Side-chain replacements in a minibinder against a Clostridium WYL domain-containing protein

Target sequence: MKPLGLLFNEYYFYLVGEIKGKSNEIVFRIDRFIEYFVTNERFSVMYKDRFKEGEFLNKIQYMYTGELVKIQFKFRGRSLEAVLDRLPTANVITYDNEVPIIEAEVYWEGVKRWILSQQQYIEVIKPEEFRSEIKKL

Starting binder: SREEIKARSKREIKRNLKILFKYQAKFIRLKKEGAPYLEIHEARRKAANAALELVKLAQEYFAQ

Structure prediction before any mutation:
Amino acid sequence: MKPLGLLFNEYYFYLVGEIKGKSNEIVFRIDRFIEYFVTNERFSVMYKDRFKEGEFLNKIQYMYTGELVKIQFKFRGRSLEAVLDRLPTANVITYDNEVPIIEAEVYWEGVKRWILSQQQYIEVIKPEEFRSEIKKL
Amino acid sequence: SREEIKARSKREIKRNLKILFKYQAKFIRLKKEGAPYLEIHEARRKAANAALELVKLAQEYFAQ
Repeated sequence: MKPLGLLFNEYYFYLVGEIKGKSNEIVFRIDRFIEYFVTNERFSVMYKDRFKEGEFLNKIQYMYTGELVKIQFKFRGRSLEAVLDRLPTANVITYDNEVPIIEAEVYWEGVKRWILSQQQYIEVIKPEEFRSEIKKL
Repeated sequence: SREEIKARSKREIKRNLKILFKYQAKFIRLKKEGAPYLEIHEARRKAANAALELVKLAQEYFAQ
């Protein structure tokens, strides 16, 4: 199994993995999956801890696969809560003239799409490569 | 050595699992109690950081 990334819903965090010989990505509740490897025990629970596919689709919120990056950005929109809900690792690190500066550890491609949808409110500060890429668009 | 990397990885996994369990439970409790949003988010953030660290550790462990 190849661990690909992190997903979350309202309450739980999930590991996305790729299983050799399977065409679909598999999602496991991360606390139970990682506990298995620490104890070196194979629980049949891994299959039963997979949510049914319909339940899984209803519970996915985003933090996708790909390159992991720590970003900083200014947010000039009205709903800071919507930002923090979208980026569960986010922290307001300071304010620049009452504009919150937010730092979060996120997956590059997933967050790029979201930032482009919020471009009028979000100004990327770091890293420079990401800032430059967003400005080109 | 490989055995030293595995021992370090297991120790870090156990530490982050404890953090994840603690703050995931706190997040859920605070949300059910209707606590102030920033308190709820702070607990969620600590759980999210631990979960992310667990993904990183799993990726390192299985890359070997």

None of these binders has been made or assayed, so all structures and binding effects are predictions.

1. What happens on changing binder Arg45 to Val, where the helix 2 arginine rests against target loop residues Thr89 and Asn91? Prediction: The candidate is far less likely to bind, by the model, and the starting design remains the parent, the best design so far. The binder cannot be placed reliably, so its new contacts are unknown. Valine may be too short to reach the loop.

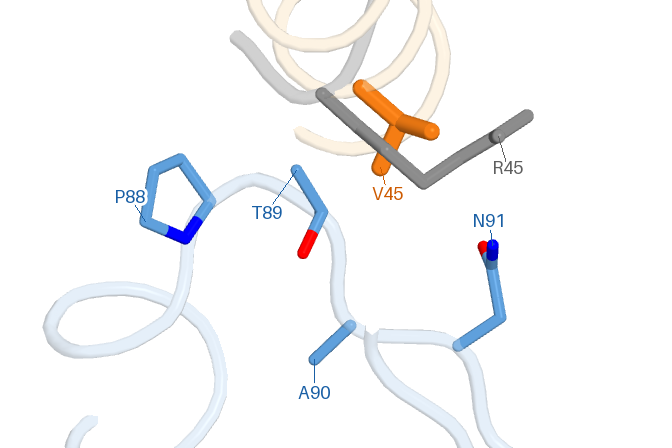
Arg45 to Val near target Thr89 and Asn91, with the old side chain gray, the new one orange and target residues blue. Only one of the repeated predictions is pictured each time, with dashes for its possible hydrogen bonds; the text counts only contacts that most of the models share.

2. Binder Ile13, in helix 1, touches target Val38. What does Ile13 to Met do? Prediction: The effect is positive, and this candidate becomes the parent. Methionine keeps Val38 and adds target Ile34 and Phe37, although contacts with target Glu10 and Tyr12 fall away elsewhere. Its longer, flexible chain probably covers this hydrophobic helix face more fully.

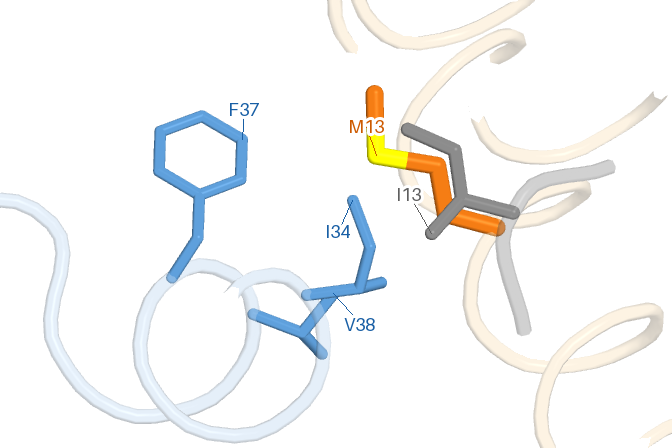
Ile13 to Met, with target Ile34, Phe37 and Val38.

3. In helix 2, binder Arg44 lies against target Phe8 and Pro88 and forms a salt bridge with Asp85. How does Arg44 to His fare? Prediction: It underperforms severely in silico and is dropped. No dependable bound arrangement emerges. Shorter and mostly neutral, histidine may lack the reach and charge that suit this site.

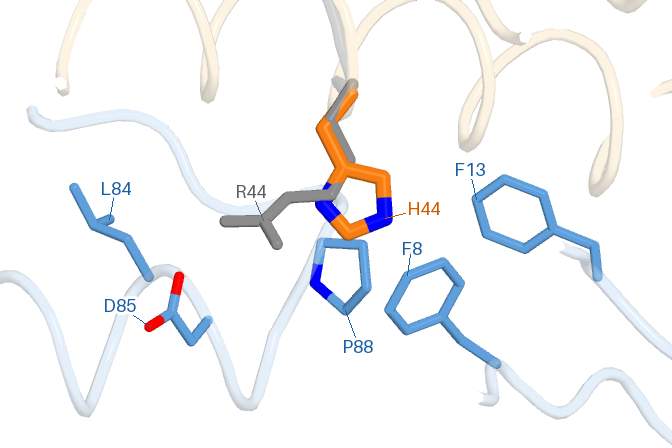
Arg44 to His, with target Phe8, Asp85 and Pro88.

4. What about Ala51 to Asp, where binder helix 2 meets target Phe13? Prediction: The candidate is predicted to bind worse, so alanine stays. Aspartate still touches Phe13, while binder Leu17 loses target Asp31. The likely cost is stripping water from a negative charge to set it against an aromatic ring.

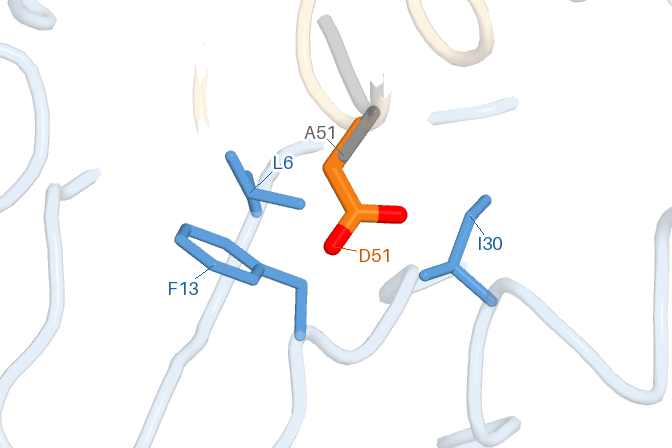
Ala51 to Asp, with target Leu6, Phe13 and Ile30.

5. Binder Phe21, in helix 1, leans on target Asp31 and Glu35. What follows from Phe21 to Val? Prediction: This candidate outperforms the parent in silico and takes its place. Valine has no lasting contact with the target, but binder Gln24 now hydrogen bonds to Asp31, and binder Gln24 and Ile28 regain target Tyr12. Removing a bulky ring from an acidic patch may let the helix settle.

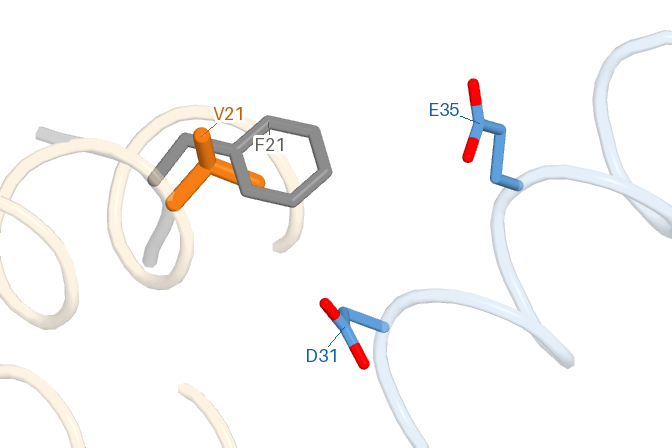
Phe21 to Val, with target Asp31 and Glu35.

6. Binder Met13 spans target Ile34, Phe37 and Val38. With Val21 in place, what is the effect of returning Met13 to Ile? Prediction: It is strongly negative, and methionine is retained. Isoleucine touches Phe37 and Val38 but misses Ile34, and binder Ala51 and Phe62 lose target Leu6 and Phe33, respectively. As in candidate 2, methionine's reach seems to matter.

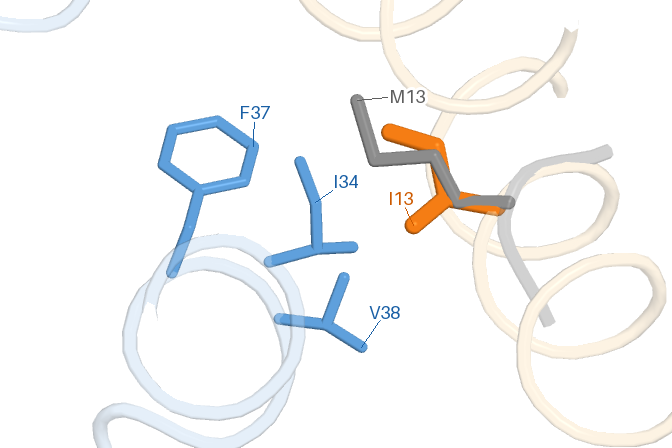
Met13 to Ile, with target Ile34, Phe37 and Val38.

7. How does Lys10 to Ile compare, given that this lysine in binder helix 1 hydrogen bonds to target Asn40? Prediction: Binding is less likely, by the model, and the parent stands. Isoleucine meets target Phe37 and Val38 but cannot make the hydrogen bond. Binder Met13 also leaves target Ile34, and binder Gln24 loses its bond to target Asp31. These losses apparently outweigh the new packing.

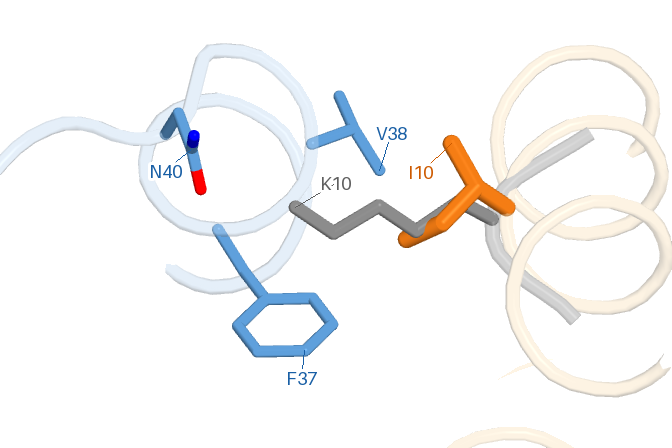
Lys10 to Ile, with target Phe37, Val38 and Asn40.

8. What comes of Arg44 to Lys, where the binder's arginine touches target Phe8 and Pro88 and pairs with Asp85? Prediction: The candidate is predicted to bind about as well as the parent, which is kept. Lysine holds Phe8 and Pro88 without the salt bridge, and binder Ala48 and Leu52 lose target Thr89. A long, flexible, positive side chain may be enough here.

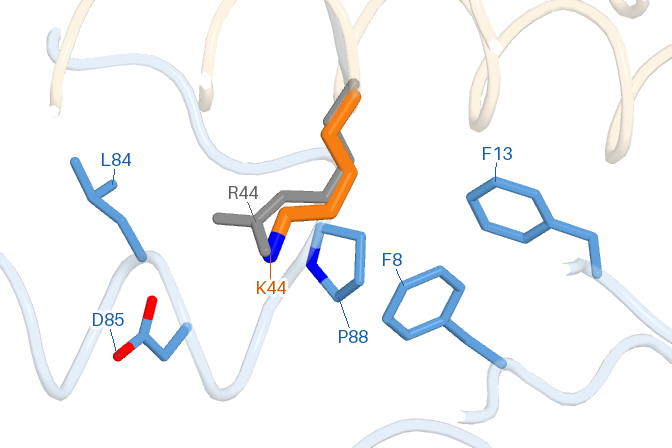
Arg44 to Lys, with target Phe8, Asp85 and Pro88.

9. Binder Leu52, in helix 2, nestles among target Leu6, Leu68, Thr89, Glu105 and Tyr107. What does Leu52 to Ser bring? Prediction: It underperforms in silico and is set aside. Serine only grazes Leu6, Leu68, Thr89 and Glu105. Being small and polar, it probably leaves this space underfilled.

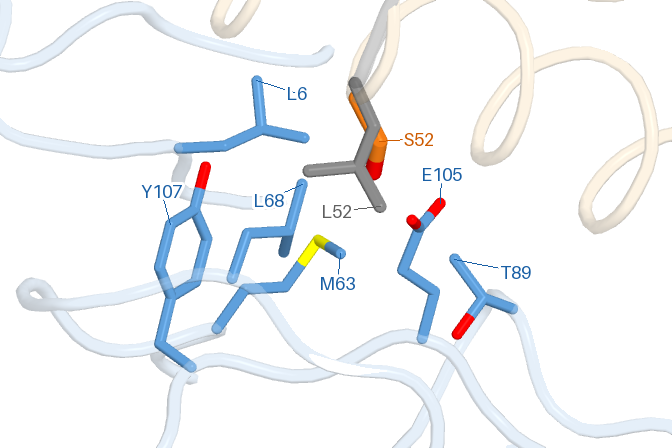
Leu52 to Ser, with target Leu6, Leu68, Thr89, Glu105 and Tyr107.

10. Late in helix 2, binder Gln59 touches target Pro3 and hydrogen bonds to its backbone. How does Gln59 to Leu turn out? Prediction: The effect is negative, so glutamine remains. Leucine contacts target Ile60 and Tyr64 instead. Elsewhere, the binder gains packing with target Phe13 and Ile30 but gives up Tyr12 contacts and the Asp31 hydrogen bond. The bond to Pro3 may help keep the binder aligned.

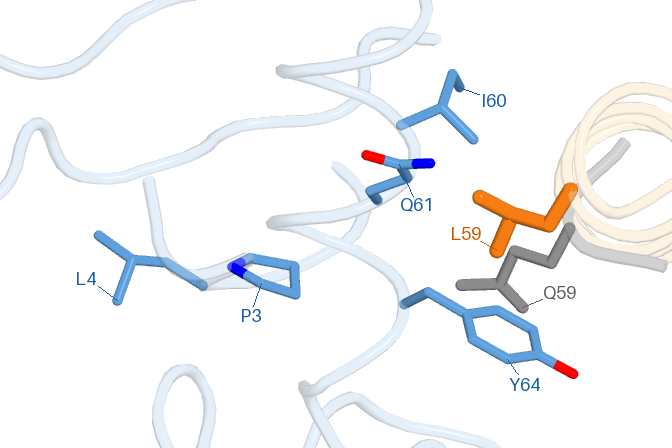
Gln59 to Leu, with target Pro3, Ile60 and Tyr64.

11. What about Leu52 to Ile, at the binder position surrounded by target Leu6, Leu68, Thr89, Glu105 and Tyr107? Prediction: This candidate is predicted to bind far worse and is discarded. Isoleucine misses Leu68 and Tyr107, and other binder residues lose contacts with target Gly5, Phe33 and Ile34. Since the side chains are isomers, shape is the likely cause: isoleucine branches closer to the backbone.

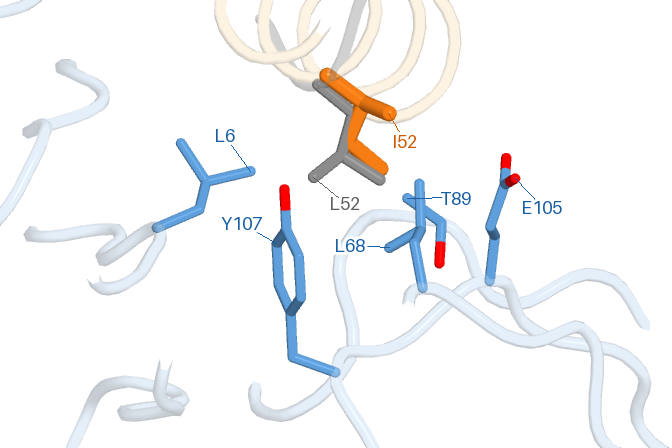
Leu52 to Ile, with target Leu6, Leu68, Thr89, Glu105 and Tyr107.

12. Binder His41, in helix 2, contacts target Leu84 and Pro88 and hydrogen bonds to the Ala90 backbone. What does His41 to Leu do? Prediction: It makes binding less likely, by the model, and is not adopted. Leucine touches target Leu84 and Asp85, leaving Pro88 and Ala90, while binder Tyr37 loses its bond to the backbone of target Glu81. Histidine's polar ring probably helps secure the target loop.

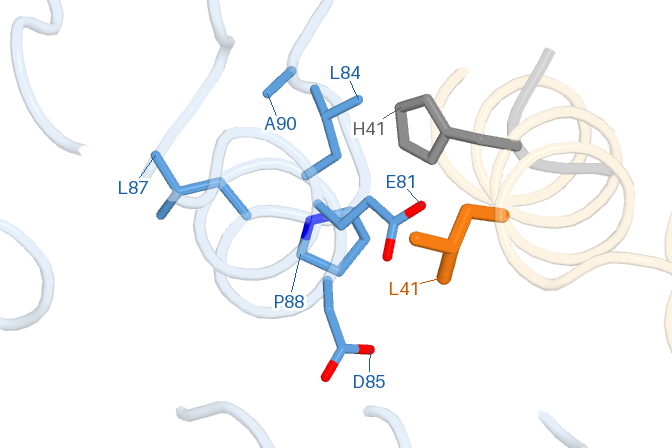
His41 to Leu, with target Leu84, Asp85, Pro88 and Ala90.

13. How does His41 to Ile fare, replacing the same binder link to target Leu84, Pro88 and Ala90? Prediction: The candidate underperforms in silico, and histidine stays. Isoleucine merely brushes target Leu84 and Asp85. Binder Arg44 gains a bond to the Leu84 backbone, but binder Tyr37 loses that residue. Both replacements suggest that hydrophobic bulk is a poor substitute for the hydrogen-bonding ring.

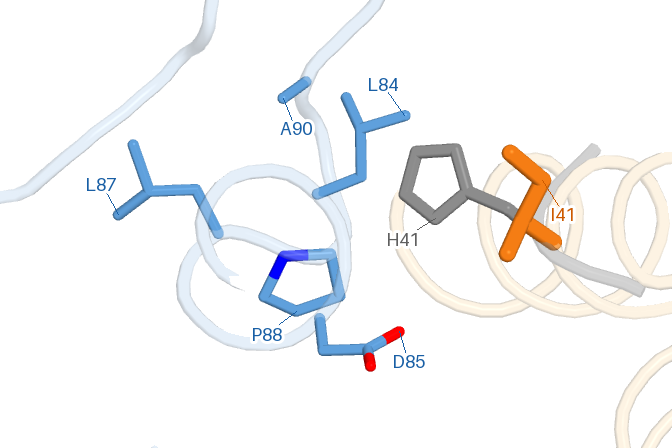
His41 to Ile, with target Leu84, Asp85, Pro88 and Ala90.

14. Near the binder's C terminus, Phe62 sits against target Pro3, Phe33 and Phe37. What is the effect of Phe62 to Arg? Prediction: It is negative, leaving the parent unchanged. Arginine keeps Pro3 and hydrogen bonds to the backbone of target Met1, but loses the phenylalanines. A bond to the chain's end probably cannot repay the lost aromatic packing.

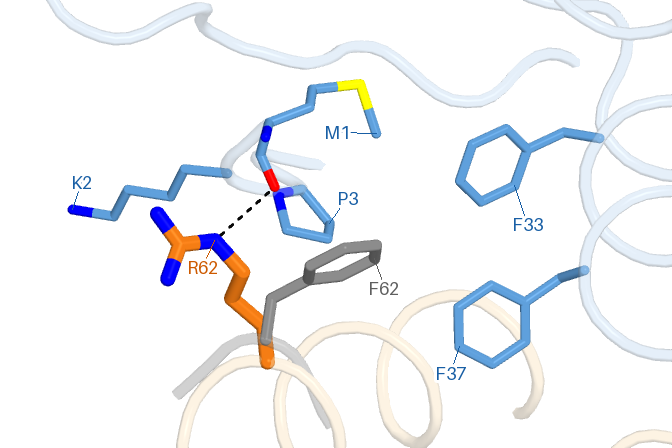
Phe62 to Arg, with target Met1, Pro3, Phe33 and Phe37.

15. Binder Lys56, in helix 2, touches target Leu68 and forms a salt bridge with Glu105. What happens with Lys56 to Phe? Prediction: The candidate is predicted to bind worse, so lysine is kept. Phenylalanine preserves the Leu68 contact but has no charge to offer Glu105, which likely explains the decline.

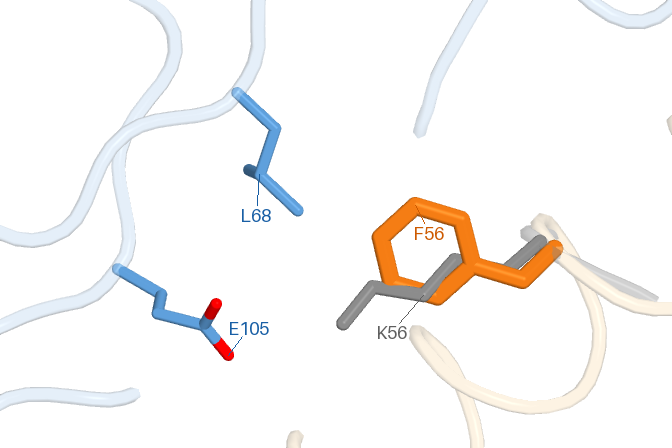
Lys56 to Phe, with target Leu68 and Glu105.

16. What does Arg44 to Tyr do where the binder meets target Phe8, Asp85 and Pro88? Prediction: It underperforms in silico and is not carried forward. Tyrosine contacts target Phe13 and Pro88, giving up Phe8 and the salt bridge, and binder Gln24 loses target Tyr12 and Asp31. Alongside histidine and lysine, this suggests a preference for a flexible, positive chain over a ring.

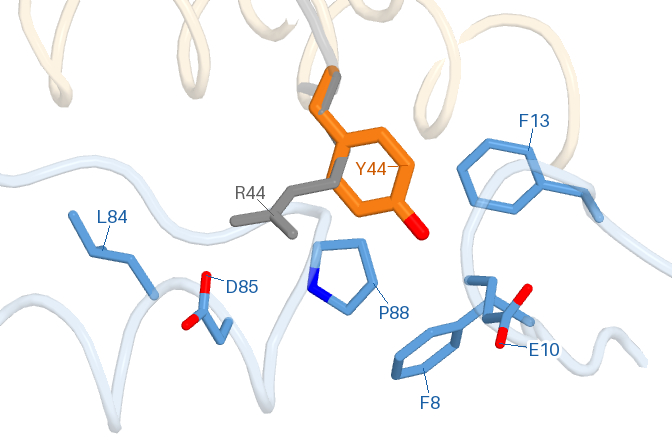
Arg44 to Tyr, with target Phe8, Phe13, Asp85 and Pro88.

17. Binder Ala58, in helix 2, touches target Pro3. How does Ala58 to Leu compare? Prediction: The candidate is more likely to bind, by the model, and becomes the parent. Leucine keeps Pro3 and reaches target Leu15, Phe33, Ile34 and Phe37. Neighboring binder residues Leu54, Val55 and Phe62 cede some packing, but filling this hydrophobic pocket appears to more than compensate.

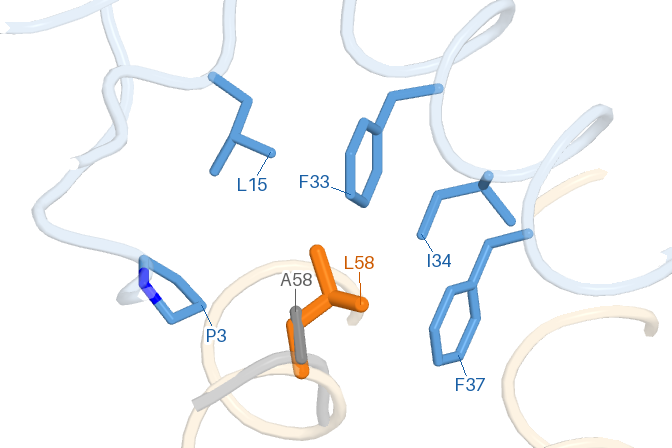
Ala58 to Leu, with target Pro3, Leu15, Phe33, Ile34 and Phe37.

Which design comes out best? Candidate 17, carrying Ile13 to Met, Phe21 to Val and Ala58 to Leu, is predicted to bind far better than the starting binder, and its interface is modelled with confidence.

Final binder: SREEIKARSKREMKRNLKILVKYQAKFIRLKKEGAPYLEIHEARRKAANAALELVKLLQEYFAQ

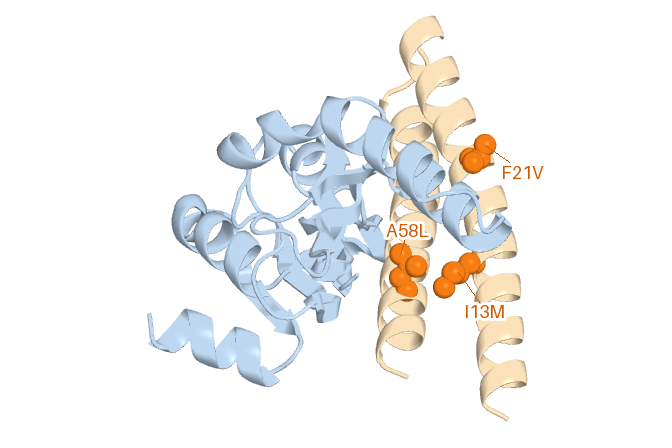
The final complex, with the target pale blue, the binder pale orange and side chains that differ from the start as orange spheres.

What does this target want from a binder? The predictions favor well-fitted hydrophobic side chains around target Pro3, Ile34, Phe37 and Val38: a flexible methionine at binder position 13, a pocket-filling leucine at 58 and an aromatic ring at 62. Against target Leu6 and Leu68, they favor leucine's particular shape at binder position 52.

They also favor keeping polar links: binder Lys10 with target Asn40, binder Lys56 with target Glu105, and binder His41 and Gln59 with the target backbone at Ala90 and Pro3, respectively. Near target Asp85 through Asn91, long positive side chains fare best, with arginine or lysine at binder position 44 and arginine at 45. Beside target Asp31 and Glu35, the smaller valine is preferred to phenylalanine at binder position 21.

By the model, the binder replacements most worth avoiding are isoleucine at 13 or 52, histidine at 44 and valine at 45. Smaller but clear predicted penalties come with aspartate at 51, serine at 52, tyrosine at 44, arginine at 62, and trading those polar links for hydrophobic contact.